Biochemist: The target is a tyrosine-type recombinase/integrase from Lactobacillus delbrueckii: MPKYVKSGKVNRKSPKSYFEAAQVKEILDQIDQTTQAGKRDYALLVLLFTCGLRTIEASRAKVKDITILGASRVLLVQGKGKADASDYVPLPDHVYTVLTDYLTTRGIDAKDIPACTEPLFTSTSNRSKGQTLSTRSISKICKTRFIKAGFNDPKWTAHSTRHTAGILSLELGHSQRDTQLMLRHASGDTTNIYLHQIGKLGNSATADISKAIFD

The starting design is a 92-residue minibinder: MSEEELNELDEELELRADAWFPKIAKRFAKEGIFLLDLDLTKDDLLFFVFAPSGEIEFFDIRFDPNNHNVDEYIEQMLAYYRKVQEEERRRQ

A model of the two together, with the target as the first chain:
Amino acid sequence: MPKYVKSGKVNRKSPKSYFEAAQVKEILDQIDQTTQAGKRDYALLVLLFTCGLRTIEASRAKVKDITILGASRVLLVQGKGKADASDYVPLPDHVYTVLTDYLTTRGIDAKDIPACTEPLFTSTSNRSKGQTLSTRSISKICKTRFIKAGFNDPKWTAHSTRHTAGILSLELGHSQRDTQLMLRHASGDTTNIYLHQIGKLGNSATADISKAIFD
Amino acid sequence: MSEEELNELDEELELRADAWFPKIAKRFAKEGIFLLDLDLTKDDLLFFVFAPSGEIEFFDIRFDPNNHNVDEYIEQMLAYYRKVQEEERRRQ
Repeated sequence: MPKYVKSGKVNRKSPKSYFEAAQVKEILDQIDQTTQAGKRDYALLVLLFTCGLRTIEASRAKVKDITILGASRVLLVQGKGKADASDYVPLPDHVYTVLTDYLTTRGIDAKDIPACTEPLFTSTSNRSKGQTLSTRSISKICKTRFIKAGFNDPKWTAHSTRHTAGILSLELGHSQRDTQLMLRHASGDTTNIYLHQIGKLGNSATADISKAIFD
Repeated sequence: MSEEELNELDEELELRADAWFPKIAKRFAKEGIFLLDLDLTKDDLLFFVFAPSGEIEFFDIRFDPNNHNVDEYIEQMLAYYRKVQEEERRRQ
């Protein structure tokens, strides 16, 4: 009798697949930041947990995508297949510091960021050093760090970081719509184009998530 | 499936989730259900919602990457959501 039925999965209400702020802090505190790989993993997870990036967005990010729009520091986010405009997410000051600390280990100073077309996150393995991290590599990094902190249930995946960002935004009192904007989901309403852009720049969800994790 | 083919599939599914999200969210809103996020993987469609009860609820249903019929999946998602809500109501 077979014990393993590979696609016999049934529809279900899933168990909780996000982390509380204290659990996020525990995951981050386990990361040894004395190495370049450790600083990279720390920066990657900080970004994923506070700004709610998809793994493909983190994989495609470039150093120069850290920039300023108006008075706000942002990360430009570009999804595959989007035709006309970059999307973005506000970068909290602490997250910016974490990113620049990592970039310094690669010889990239803050003054060099605007011109640097290199990937934001790069491999440190001997065979692929300096190359872009694929979405699968990002997923492996996330899973490894969760397991090292004692979170080894299969429900914990790279997507759990984005789910956590959404949940923390709501728990900190941000509206359902502001949370959708942070996660870069479009409304179906065509009159929202300008309100969408204005709302995103004024959205403090990432800053409040950063405070909840680090303060 | 090769690692390259799996990476290409993962990238296409993230794009598909983005393309599907507005239509699913609009249909869910007519039922009073606020869609927070949608993820597509090789085997699963994962979605979570802000329910009228004020709770965040997570679901997964079977997904076939070769089935591009978003309307079929919307009906499956809503049917399963309603089934779970009815079962929870009966326990009370």

Where do they meet?

Structural biologist: The binder's first helix lies against target Arg54, Ile56 and Arg136. Its first two strands cover the region around target His163, and its third pairs with the target loop carrying Arg12 and Ser14. All structures and outcomes here are computed predictions, not measurements.

Biochemist: Each step is compared with the incumbent, the best design so far. Does the L36Y variant hold onto the target as well as the start?

Structural biologist: No, it is predicted to hold less well. Leu36, on the binder's first strand, rests against target Leu170. With tyrosine, no reliable pose emerges, so I can only infer that a larger, more polar ring suits this hydrophobic spot poorly. Leucine stays.

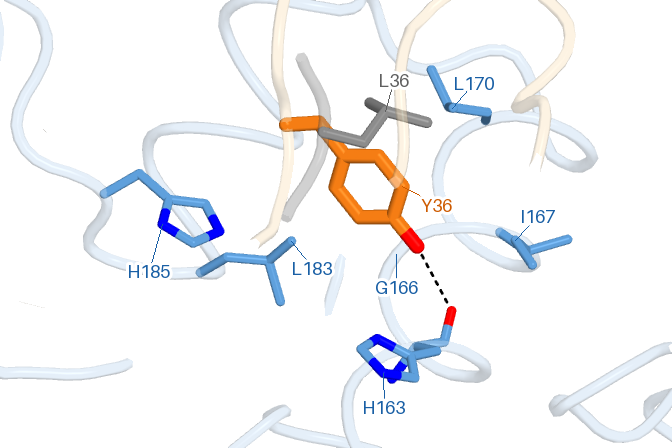
L36Y near target Ile167, Leu170 and Leu183, with the old side chain gray, the new one orange and target residues blue. In every panel, a dashed line is a polar contact in that particular model; a bond that most other predictions lack is treated as absent in the text.

Biochemist: Would E11W bind better or worse than the incumbent?

Structural biologist: Neither; the prediction is about the same. In the binder's first helix, tryptophan keeps the contact with target Ile56 and trades a salt bridge to Arg60 for packing against Arg60 and Lys80. The exchange may simply balance, and it is not kept.

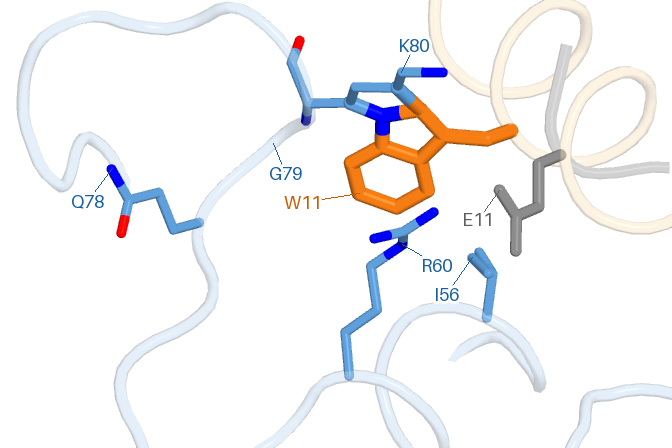
E11W beside target Ile56, Arg60 and Lys80.

Biochemist: Is the A17R variant a stronger binder or a weaker one?

Structural biologist: Neither; it is modelled as equivalent. Binder Ala17, also in that helix, has no lasting target contact. Arginine reaches target Arg54, bringing like charges together. The pose shifts, binder Asp18 loses its salt bridge to target Arg54, and binder Glu14 gains one to target Arg60, perhaps compensating. Alanine stays.

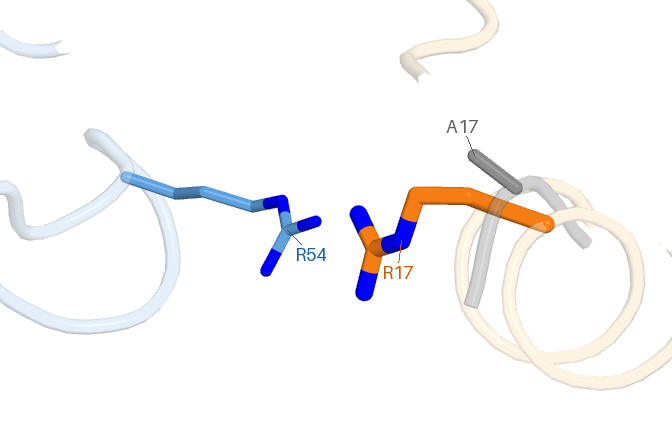
A17R beside target Arg54.

Biochemist: Is D37E worse at binding than the incumbent?

Structural biologist: No, they are predicted to be comparable. On the binder's first strand, either acid forms a salt bridge with target Arg162 and a hydrogen bond with His185. A shift in pose seems to accommodate the extra length. Aspartate remains.

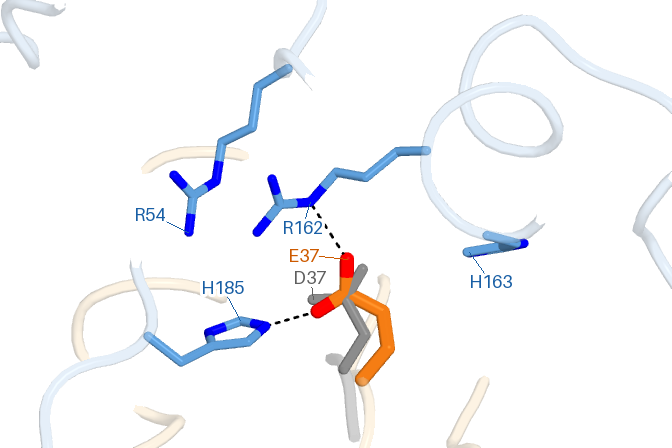
D37E with target Arg162, His163 and His185.

Biochemist: Do E3D, F21Q and D60H together help or hurt?

Structural biologist: Neither, by the prediction. Binder position 3 only grazes target Arg136 either way, while binder Gln21 gives up most of phenylalanine's contact with target His185. On the binder's third strand, His60 replaces salt bridges to target Lys9 and Arg12 with hydrogen bonds to Arg12 and Ser14. The backbone pairing survives, which may explain the tolerance. The start is still the incumbent.

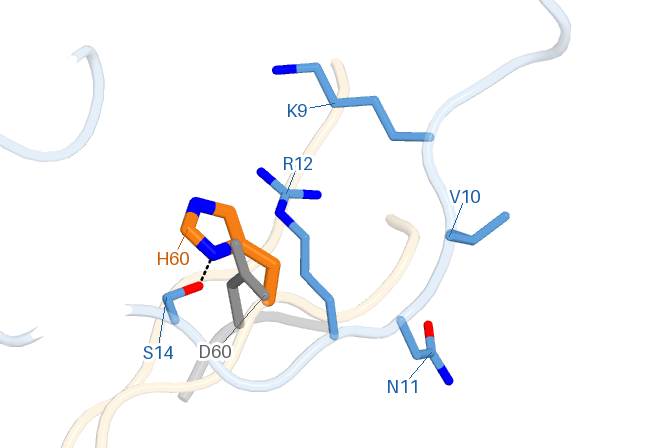
D60H with target Lys9, Arg12 and Ser14.

Biochemist: With D18M, R62A and Y80L, does the binder hold on as well as before?

Structural biologist: Yes, and it is predicted to hold far better. Binder Met18 exchanges a salt bridge with target Arg54 for packing against Arg54, Gly79 and Lys80. Binder Ala62, on the third strand, loses a hydrogen bond to the backbone of target Lys9 but nestles against that residue and keeps its own backbone bond to target Asn11. In the binder's second helix, Leu80 still covers target Asn11 and Arg12, without tyrosine's hydrogen bonds.

Nonpolar groups may suit the long aliphatic stems of these lysines and arginines, though no single substitution can take the credit. All three carry forward.

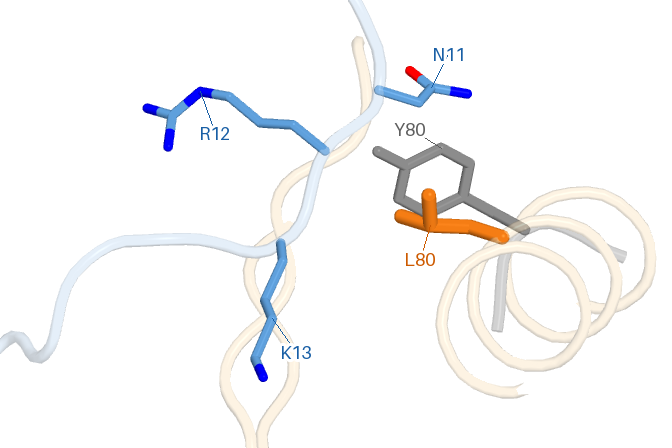
Y80L beside target Asn11, Arg12 and Lys13.

Biochemist: Would the variant with E14R, L15M and L35K bind the target better or worse than the incumbent?

Structural biologist: Far worse in the prediction, so it is dropped. In the incumbent, binder Glu14 hydrogen-bonds to target Thr55 and the Ile56 backbone, binder Leu15 lies against target Ile56 and Lys80, and binder Leu35 skims target Gln180. The variant cannot be placed with confidence. Arginine could not accept hydrogen bonds as glutamate does, which makes E14R a suspect, but it is not isolated.

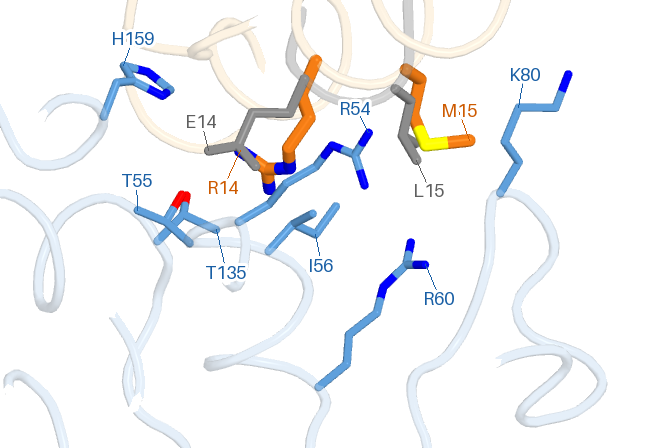
E14R and L15M laid onto the earlier design's pose, near target Thr55, Ile56 and Lys80.

Biochemist: Do L46R, E57W and F59Y make a stronger binder or a weaker one?

Structural biologist: A weaker one, as modelled. Arg46, on the binder's second strand, puts positive charge near target Lys9. On the binder's third strand, Trp57 hardly reaches target Lys13, like the glutamate before it, and binder Tyr59 loses phenylalanine's packing on that lysine. Binder Asp60 also loses its salt bridge to target Arg12. Repulsion and a loosened grip on the loop could both contribute. None is kept.

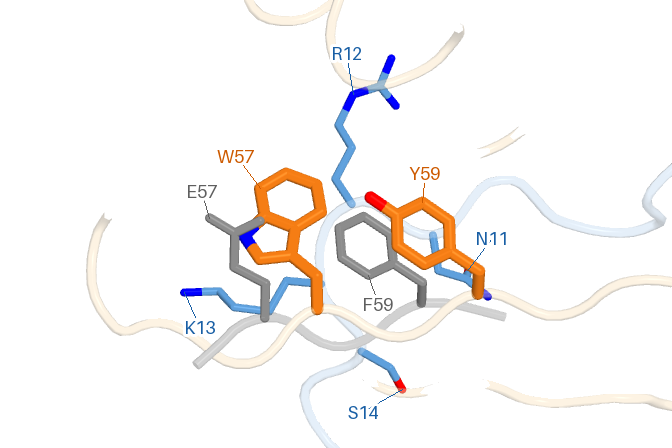
F59Y and E57W near target Arg12, Lys13 and Ser14.

Biochemist: Is the F50V variant worse at binding?

Structural biologist: No, it is predicted to be better, and becomes the incumbent. Both side chains touch target Gln176 from the binder's second strand, while nearby binder Leu36 switches from target Leu170 to Thr179. Valine favors strands and may let the sheet settle more easily, but the contacts give no clear explanation.

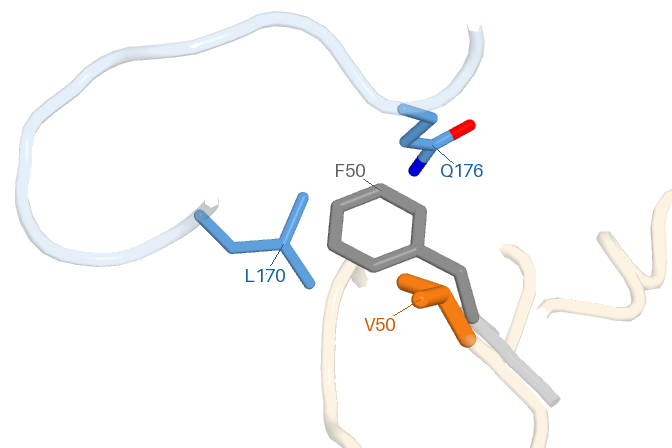
F50V with target Leu170 and Gln176.

Biochemist: Do N7D, D39Y and A62P help or hurt?

Structural biologist: They hurt predicted binding greatly. Binder Asn7 hydrogen-bonds to target Thr135 and the backbone there and at Arg136; aspartate exchanges that network for a salt bridge to Arg136. Binder Tyr39 leans on target His159 and His163 but loses aspartate's hydrogen bond to the latter. Binder Pro62, lacking an amide hydrogen, loses the backbone bond to target Asn11, along with the Lys9 contact. Any of these losses could matter, and the incumbent stands.

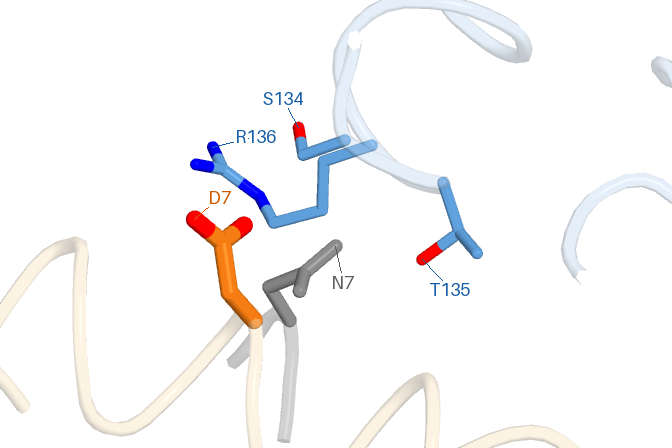
N7D with target Ser134, Thr135 and Arg136.

Biochemist: Does a variant with F21Q, A62E and L80E hold on as well as before?

Structural biologist: No, it is expected to hold far less well, and is set aside. The pose shifts, and binder Gln21 hydrogen-bonds to target Arg54 and His185, whereas phenylalanine lies against Gln180 and His185. Binder Glu62 and Glu80 lose their predecessors' contacts around target Asn11. Since F21Q is tolerated in an earlier combination, I suspect the glutamates: a basic loop need not welcome acids at close-packed positions.

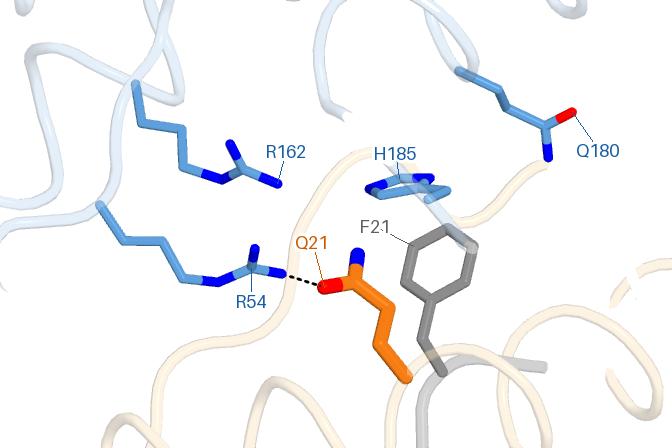
F21Q among target Arg54, Gln180 and His185.

Biochemist: Would a variant combining M18Q, F48Y and Q76R bind better or worse?

Structural biologist: Far worse than the incumbent, as computed. Binder Gln18 still touches target Arg54. On the binder's second strand, Tyr48 gains a hydrogen bond to target His163 but loses contact with Ile167, and in the binder's second helix Arg76 loses glutamine's bond to target Asn11. Binder Asn7 also loses its bonds to target Thr135. Added polarity at packing positions may be costly, but the effects cannot be separated. None carries forward.

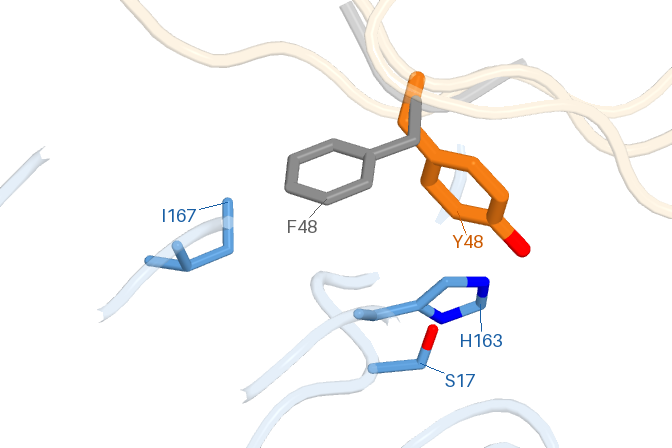
F48Y with target Ser17, His163 and Ile167.

Biochemist: Does F48V alone give a stronger binder or a weaker one?

Structural biologist: A stronger one, by prediction, so it is kept. Valine retains contact with target His163 and gives up Ile167, while binder Leu36 gains target Gly166 and Ile167. Tyrosine gives up Ile167 too, so that loss alone does not decide the outcome. The smaller side chain plausibly makes room for the neighboring leucine.

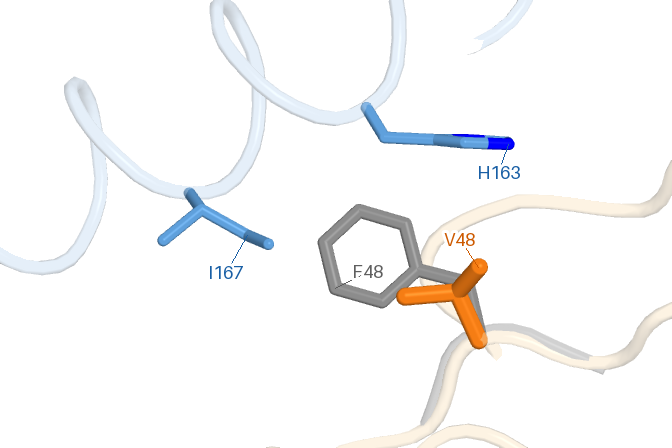
F48V with target His163 and Ile167.

Biochemist: Is D64T worse at binding than this incumbent?

Structural biologist: No, their predicted binding is comparable. Position 64 sits in a binder loop, where neither residue holds a steady target contact, so little change is unsurprising. Aspartate stays.

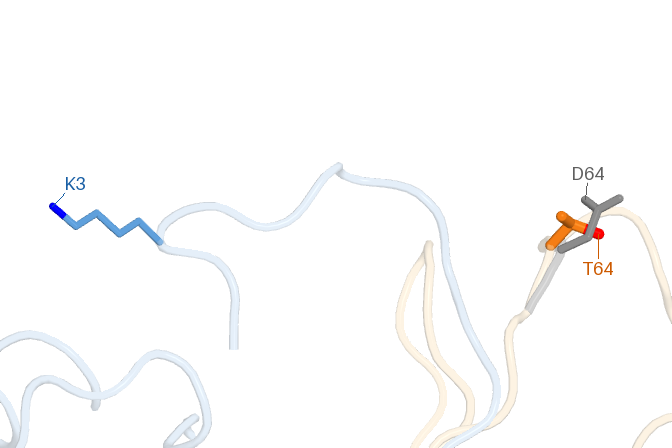
D64T with target Lys3.

Biochemist: Do N7D, D39Y and D60S help or hurt?

Structural biologist: They hurt, according to the prediction, and are dropped. Binder Asp7 again trades hydrogen bonds for a salt bridge to target Arg136, and binder Tyr39 bonds to target His159 instead of His163. Binder Ser60 keeps the backbone pairing with target Arg12 and adds a bond to Ser14, but loses the Arg12 salt bridge. Both steps containing N7D and D39Y fare poorly, casting suspicion on the pair without singling out either.

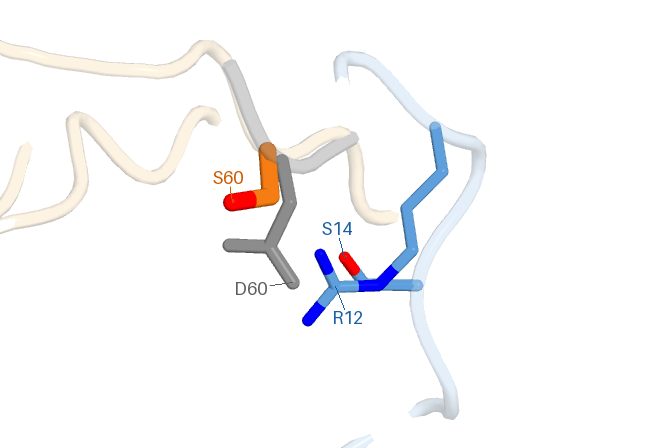
D60S with target Arg12 and Ser14.

Biochemist: Which design is best overall?

Structural biologist: The one carrying D18M, F48V, F50V, R62A and Y80L, with a confidently modelled interface and far better predicted binding than the start: MSEEELNELDEELELRAMAWFPKIAKRFAKEGIFLLDLDLTKDDLLFVVVAPSGEIEFFDIAFDPNNHNVDEYIEQMLALYRKVQEEERRRQ

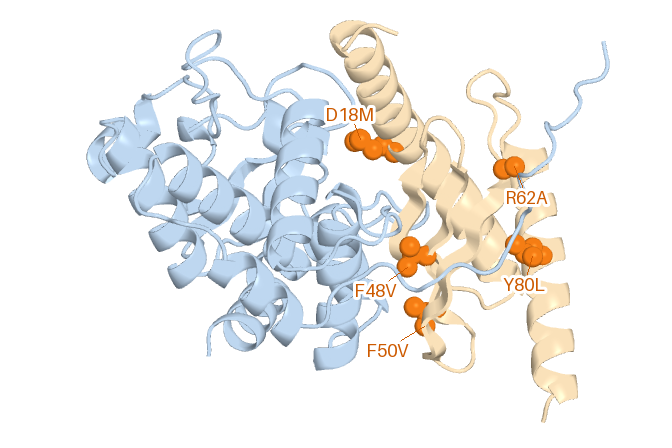
The final complex, with the target pale blue, the binder pale orange and side chains that differ from the start as orange spheres.

Biochemist: So what does this target want from a binder?

Structural biologist: The predictions favor modestly sized aliphatic residues on the sheet facing the target's helices: binder Leu36, Val48 and Val50, each supported by a single substitution. They also favor nonpolar Met18, Ala62 and Leu80 on the binder, as a group.

The polar preferences are less certain, resting on contacts and combined substitutions. The favored design has an amide at binder position 7 for target Thr135, and acids at binder positions 14, 37 and 39 for target Thr55, Arg162 and His163, respectively. Binder Phe58, Asp60 and Ala62 hold the target's Asn11 to Ser14 stretch through their backbones.

The predictions argue against aromatic bulk at binder positions 36, 48 and 50 and, more tentatively, against charge reversal at 14, proline at 62, acids at 62 and 80, and added positive charge beside target Lys9.